Tuning an antibody against a bacterial DUF5615 protein

The target was a bacterial DUF5615 domain-containing protein, possibly one domain of a longer chain. The site spanned helix, strand and loop, mixing hydrophobic side chains with charged ones and exposed backbone. The binder was an antibody Fv.

Target sequence: MRILLDECIDRRFAKDIEGHEVLTVPQAGWAGIKNGELLSRAQLQFDTFVTMDRNLAFQQNIRQFTIAVIVLHAATNRLKDLRPLLPKLQLLLSTAPKGQVSSVGLD

Starting design: VH: QVQLQESGPGLVKPSQTLSLTCSFSGFSLSTPLGGVGWIRQPSGKGLEWLAHISSNDFKSYNPSLKSRLTISKDTSKNQVSLKITSVTAADTAVYFCAHIGPPARTYAYWGQGTLVTVSS VL: DIQMTQSTSSLSASVGDRVTITCRASQSVYKRLNWYQQKPGKAVKLLIYYTSYLQSGVPSRFSGSGSGTDYTLTISSLQQEDFATYFCQQDYSSPVTFGQGTKLEIK

In silico complex, binder last:
Amino acid sequence: MRILLDECIDRRFAKDIEGHEVLTVPQAGWAGIKNGELLSRAQLQFDTFVTMDRNLAFQQNIRQFTIAVIVLHAATNRLKDLRPLLPKLQLLLSTAPKGQVSSVGLD
Amino acid sequence: QVQLQESGPGLVKPSQTLSLTCSFSGFSLSTPLGGVGWIRQPSGKGLEWLAHISSNDFKSYNPSLKSRLTISKDTSKNQVSLKITSVTAADTAVYFCAHIGPPARTYAYWGQGTLVTVSS
Amino acid sequence: DIQMTQSTSSLSASVGDRVTITCRASQSVYKRLNWYQQKPGKAVKLLIYYTSYLQSGVPSRFSGSGSGTDYTLTISSLQQEDFATYFCQQDYSSPVTFGQGTKLEIK
């Protein structure tokens, strides 16, 4: 799958995601583009958008987009706090439905 | 202008390896979201996707053919190569390369195709 | 693998006719559906991407619609140069797959 990581996520985390084509928002050339406009562009090129923005589902009608959204619940956006989520994220990437928000956390 | 041109051997004997080269201009595989794919068409039949290589060197293959396929790129020469091992008559087809790039995941620009015949 | 079915293999029509070509996917492709035109001795030409977006340089008489599993290509007023074979293609999941084609013959 082709995975887009939100701008706030450490780009080194992209390298930890195996078996997928992974880019960050800046690597896609979309640095600074936010929320609805970002999803409108991303749905044409990507299968899944991975973010830490817990408010995205409340701010946007995700059902209108043909991209899956995964929200990471970690203490910080630092790599040490993101890496423990990797096993659950890897499993979810294969099943996350388009036009829906799924969550990944340590609980 | 985006242009792609396939080159290949024309005739290949069964059990040999088929080697194809796609030479292109008007785009680069050093830019994000780009890529080149290979598609083939047996005479009078439909299109079969074979493989794709992206600008970041991510490779994907048709699972039914994966064990026989190898795709690679030379970004400095604007070339993409495909190898198909252990060919049979079923591999006789016109072979196309095509560019995938913005705005969507589509093969927007295609080469003219090159015929490859597998025959004794 | 997602199978793409074009139920009509050959179609005859006159210049000026409205022509509709259909395509059905074996499962939902979430509007990730493209249309191509193939003429003998010519490079394959992208017409429509993401269900309904016209590729640059394609005449406005071409349009696309659909959702879920059912998609259509429409030519509103057939021209002599539209004699060709038309393929649908999904890019929702790997492997990318094509319909078997619909040959449009002009009388």

Numbering runs sequentially along each chain. Antibody residues are marked heavy-chain or light-chain, and the partners they touch belong to the target. Each trial modified the parent, meaning the best design so far. All structures and binding effects here are computed estimates that experiments would have to confirm.

Trial 1 made heavy-chain P103W/A104Q in CDR-H3. The proline had a backbone hydrogen bond to target Q45, while the alanine grazed L44 and Q45. Of the two designs, the parent was the better predicted binder. The tryptophan leaned on target W30, the Q45 bond passed to heavy-chain P102, and heavy-chain R105 lost its backbone bond to L44. The larger side chains probably shifted the loop.

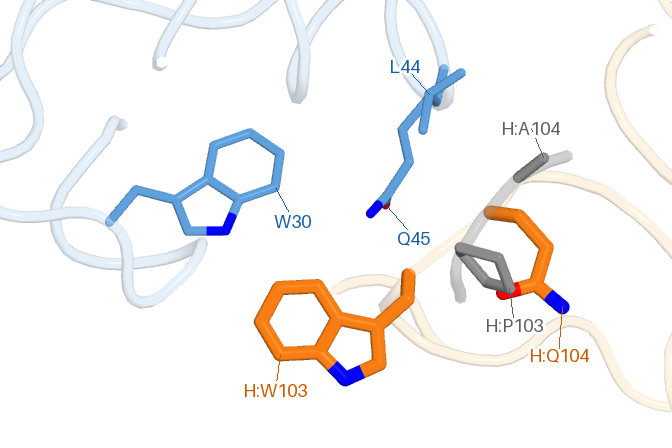
Heavy-chain P103W/A104Q, with old side chains in gray, new ones in orange, and target W30, L44 and Q45 in blue. Throughout, dashed lines are the polar contacts of just the one model drawn; a bond that most other predictions lack is treated as absent in the text.

Trial 2 tried heavy-chain P103A/T106Y, replacing the same Q45-bonded proline and a threonine with no lasting contact. The modelled interface was much less stable, with no dependable pose. Alanine may have loosened the loop, though the added tyrosine could also have disturbed it.

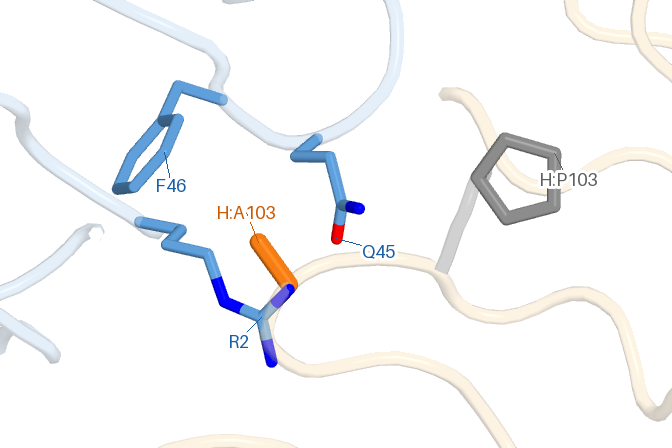
Heavy-chain P103A, overlaid on the parent's pose, near target R2, Q45 and F46.

Trial 3 paired heavy-chain P102N with light-chain R32W. The proline only brushed target Q45, whereas the arginine hydrogen-bonded to the backbone of Q43 and F46. The pair seemed to hurt predicted binding badly, and the antibody could not be placed reliably. A rigid tryptophan would probably struggle to reach backbone carbonyls as arginine does.

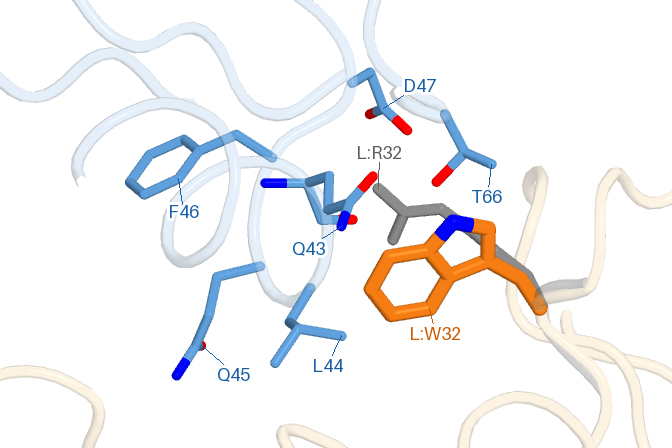
Light-chain R32W, overlaid on the parent's pose, near target Q43, F46, D47 and T66.

Trial 4 combined heavy-chain R105L with light-chain R32M. The heavy-chain arginine had a salt bridge to target D47, rested on Q45 and shared a backbone bond with L44, while the light-chain one held the Q43 and F46 backbone. With these changes, computed binding was greatly weakened. No clear pose emerged, plausibly because neither hydrophobic replacement could supply arginine's charge or side-chain hydrogen bonds.

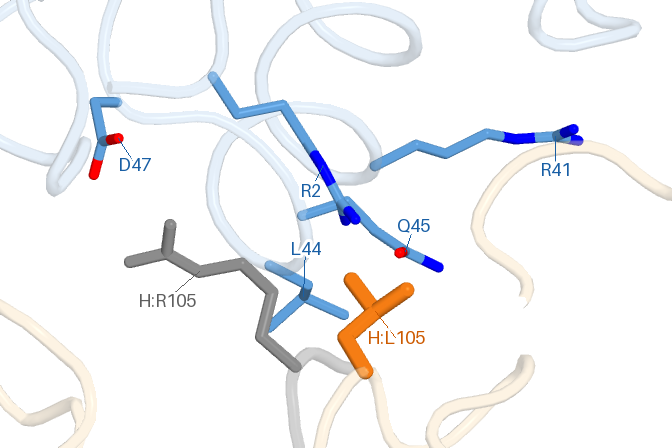
Heavy-chain R105L, overlaid on the parent's pose, near target L44, Q45 and D47.

Trial 5 made heavy-chain N56Q/F58H in CDR-H2. The asparagine skimmed target E21, V22 and L23, and the phenylalanine lay across G19, H20 and E21. Neither design was the clearly better predicted binder, so the parent stayed. Glutamine reached L23 while histidine kept only the E21 contact, so gains and losses may have cancelled.

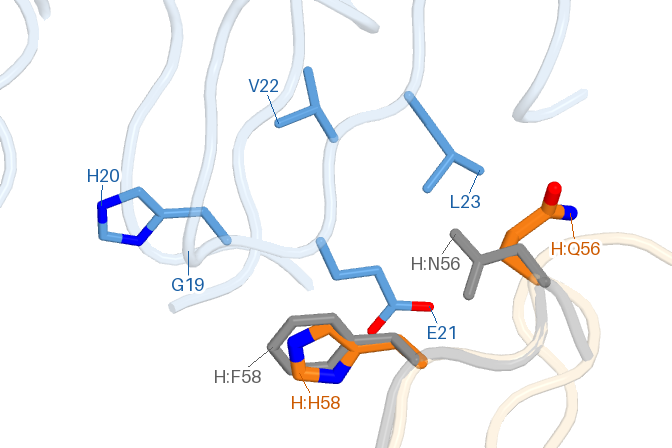
Heavy-chain N56Q/F58H beside target G19 through L23.

Trial 6 joined heavy-chain P102S to light-chain Y30H. The proline lightly touched target Q45, and the tyrosine sat against K98. The modelled interface was plausibly more stable, and this variant became the parent. Serine still brushed Q45 and histidine still sat against K98, so the contacts did not explain the gain.

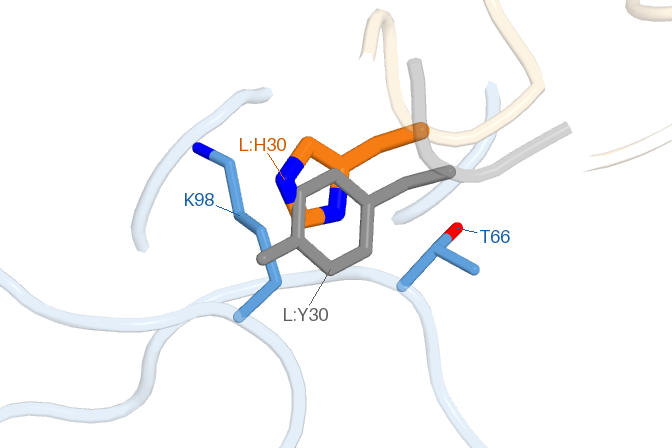
Light-chain Y30H beside target T66 and K98.

Trial 7 tested heavy-chain P32L/F58A. In this parent the proline rested on target A28, and the phenylalanine covered G19 through E21. The changes looked very harmful to predicted binding and left no trustworthy pose. Alanine may have been too short to reach that stretch, or losing the proline may have reshaped CDR-H1.

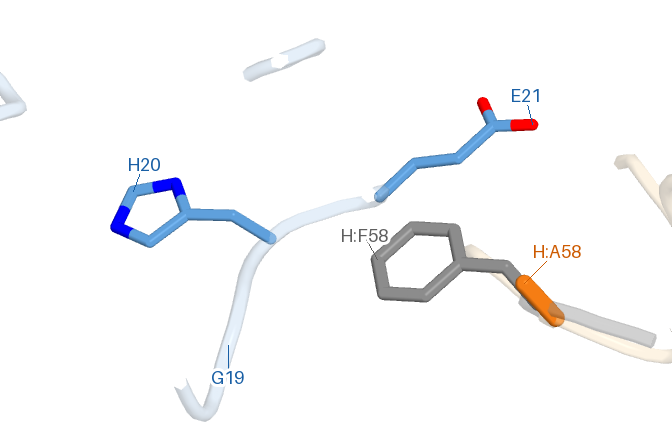
Heavy-chain F58A, overlaid on the parent's pose, near target G19, H20 and E21.

Trial 8 brought together heavy-chain A104S and light-chain Y53N. Both old residues grazed target L44, and the alanine also brushed Q45. Introducing the pair weakened computed binding. Serine kept the faint contacts, asparagine made no steady one, and heavy-chain L33 came off Q45. More polar neighbors may have suited the hydrophobic L44 less well.

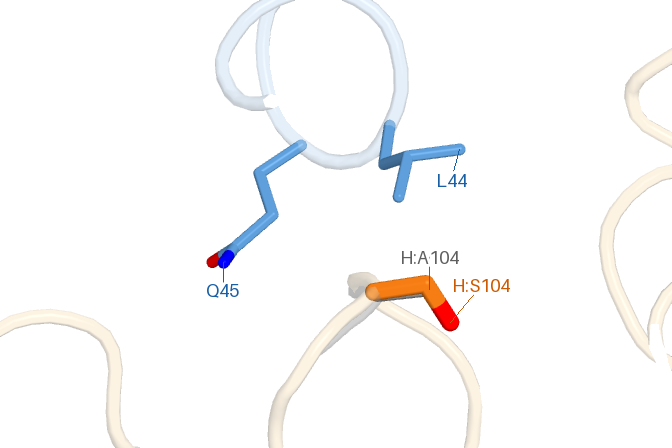
Heavy-chain A104S beside target L44 and Q45.

Trial 9 made heavy-chain P103H/R105Y, replacing the proline bonded to target Q45 and the arginine that lay on Q45 and paired with D47. Between parent and variant, the prediction favored the parent. Tyrosine lay against R2 and Q45 and made a backbone bond to L44, while the Q45 bond moved from heavy-chain position 103 to S102. Light-chain R32 took over the D47 salt bridge, apparently without making up for the altered loop.

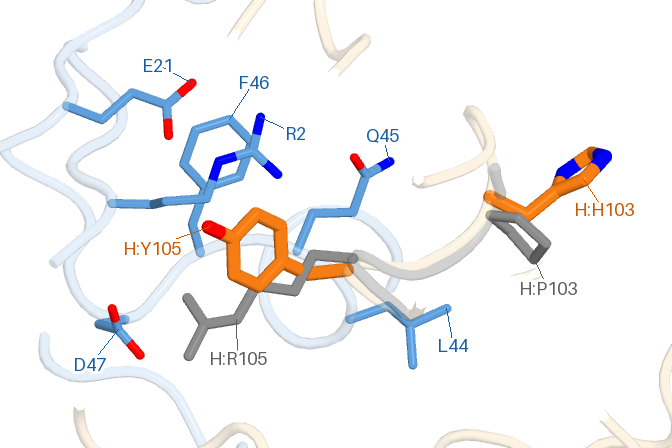
Heavy-chain P103H/R105Y near target R2, L44, Q45 and D47.

Trial 10 paired heavy-chain S54N with light-chain Y50H. The serine hydrogen-bonded to target E21, and the tyrosine lay on L44 while bonding to T66. The resulting interface was predicted to be less stable. Asparagine kept the E21 bond and histidine stayed on L44, but its shorter side chain missed T66. That loss was a plausible cause, even though other light-chain residues gained bonds nearby.

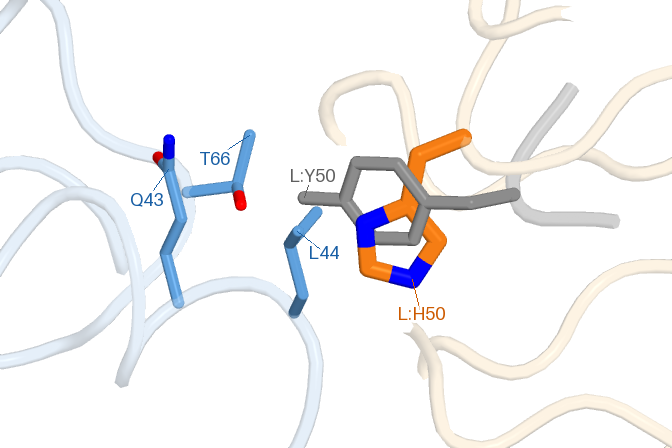
Light-chain Y50H beside target Q43, L44 and T66.

Trial 11 combined heavy-chain S54E with light-chain Y92L, changing the serine bonded to target E21 and a tyrosine resting on K98. This appeared to cost a great deal of predicted binding, and the pose became uncertain. Repulsion between the new glutamate and E21 was a reasonable suspect, although the leucine's effect could not be separated.

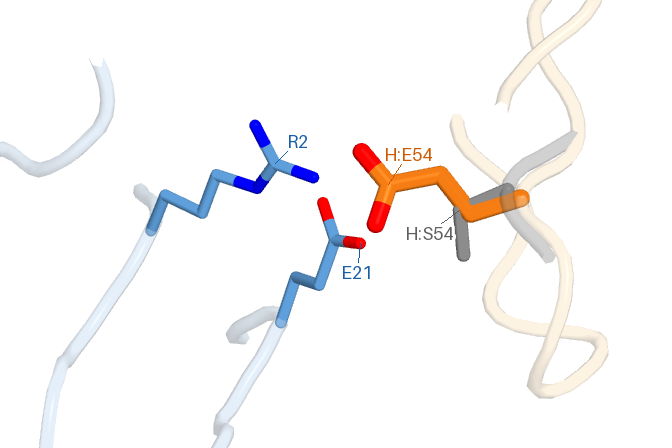
Heavy-chain S54E, overlaid on the parent's pose, near target R2 and E21.

Trial 12 tried heavy-chain F58L/R105S. The phenylalanine covered target G19 through E21, and the arginine engaged Q45 and D47. Once both were replaced, expected binding fell sharply, with no reliable placement. Serine could not make the D47 salt bridge, which probably contributed.

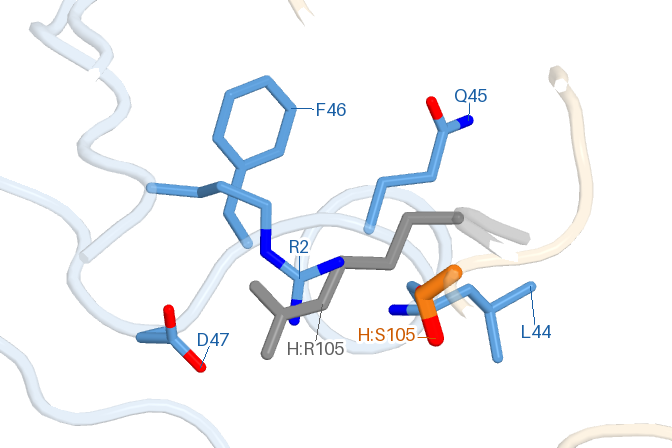
Heavy-chain R105S near target L44, Q45 and D47.

Trial 13 joined heavy-chain S102R to light-chain S93K. The first serine just reached target Q45, and the second had no steady contact. Of the two designs, the variant was the better predicted binder, and it became the parent. Arginine hydrogen-bonded to the backbone of A28, and light-chain R32 gained a salt bridge to D47. Arginine's reach may have helped, though the lysine, still without a partner, could have acted indirectly.

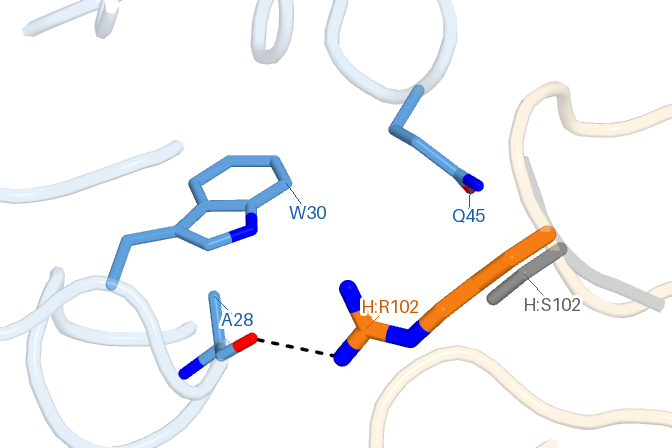
Heavy-chain S102R near target A28, W30 and Q45.

Trial 14 combined heavy-chain P103A with light-chain S94G. The proline held its backbone bond to target Q45, and the serine had no regular partner. The computed interface came out far less stable. The Q45 bond shifted to heavy-chain R102, and heavy-chain R105 lost its hold on L44, Q45 and D47. This suggested that proline's rigidity positioned the loop, although the glycine may have played a part.

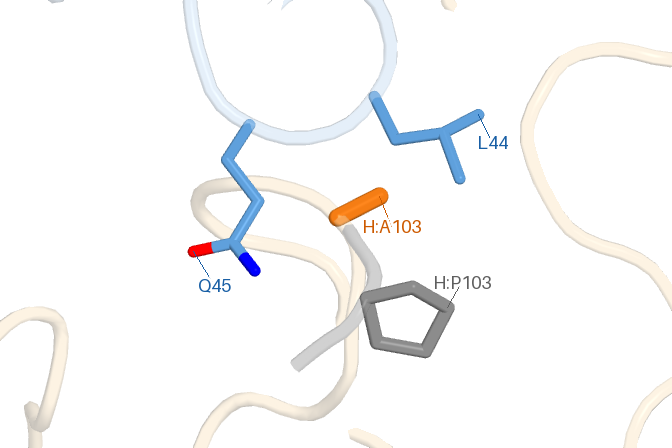
Heavy-chain P103A near target L44 and Q45, with the parent overlaid on the new pose.

Trial 15 paired heavy-chain L33S with light-chain Y50Q. The leucine nestled against target W30, Q45 and F46, while the tyrosine touched L44 and bonded to T66. The pair seemed to damage predicted binding severely. No convincing pose remained, perhaps because both chains gave up hydrophobic contact at once.

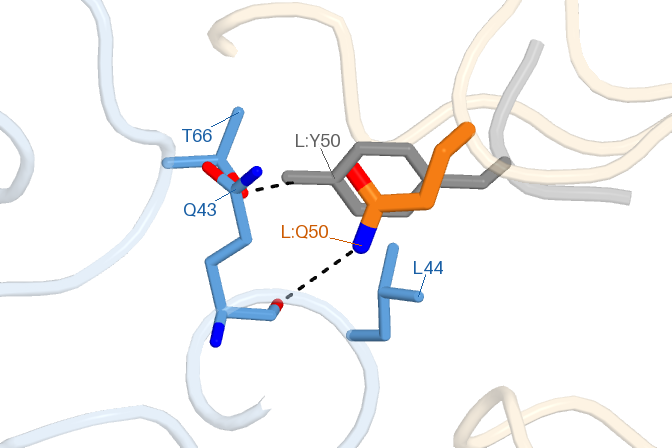
Light-chain Y50Q beside target Q43, L44 and T66.

Trial 16 combined heavy-chain F58Q with light-chain Y92D. The phenylalanine lay over target G19 through E21, and the tyrosine rested on K98. With these changes, predicted binding improved, and both were kept. Aspartate formed a salt bridge with K98, despite sitting near the like-charged D47, and glutamine still covered G19 and H20. Heavy-chain L33 traded W30 and Q45 for packing and a backbone bond with R2, while heavy-chain S54 lost its bond to E21. The new charge pair may have driven the gain, but neither change was tested alone.

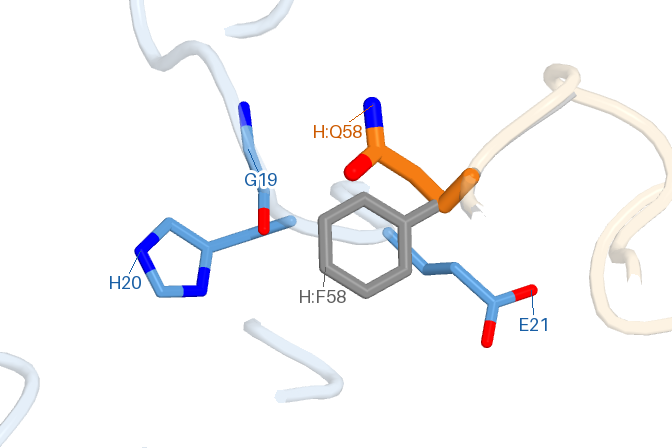
Heavy-chain F58Q near target G19, H20 and E21, with the parent overlaid on the new pose.

That variant was the best overall, with a confidently modelled interface and far better predicted binding than the start. It carried heavy-chain F58Q/P102R and light-chain Y30H/Y92D/S93K.

Final design: VH: QVQLQESGPGLVKPSQTLSLTCSFSGFSLSTPLGGVGWIRQPSGKGLEWLAHISSNDQKSYNPSLKSRLTISKDTSKNQVSLKITSVTAADTAVYFCAHIGRPARTYAYWGQGTLVTVSS VL: DIQMTQSTSSLSASVGDRVTITCRASQSVHKRLNWYQQKPGKAVKLLIYYTSYLQSGVPSRFSGSGSGTDYTLTISSLQQEDFATYFCQQDDKSPVTFGQGTKLEIK

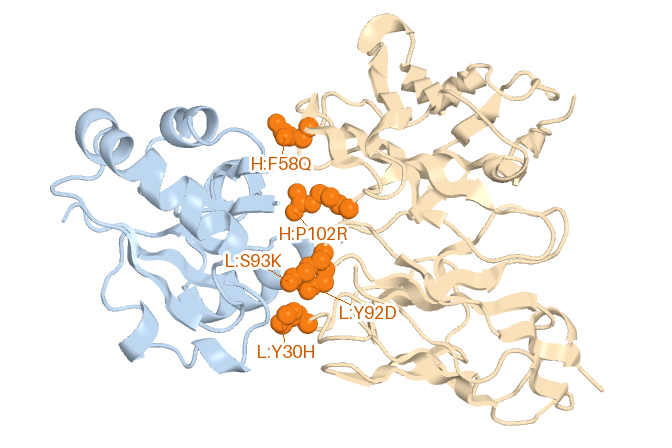
The final complex, with the target in pale blue, the antibody in pale orange and side chains that differ from the start as orange spheres.

The predictions favored a binder that gripped the target from Q43 to D47. On the heavy chain, that meant proline at 103 for the backbone bond to Q45, arginine at 105 for D47, and a hydrophobic leucine at 33 against L23 and F46. On the light chain, it meant arginine at 32 to bond with target backbone, and tyrosines at 50 and 53 to cover L44, with the former also reaching T66.

The edges allowed more freedom. Target K98 suited histidine at light-chain 30 and an acid at light-chain 92. Heavy-chain 58 accepted glutamine or histidine, while designs with alanine or leucine there fared badly. Arginine at heavy-chain 102 was part of a favored pair, though its bond to A28 was not evident in the final complex.

Because changes always came in pairs, advice on any single position remains an inference. Within that limit, the predictions argued against replacing heavy-chain P103, removing heavy-chain R105 or light-chain R32, putting smaller polar residues in place of those covering target L44 and F46, or setting an acid opposite target E21.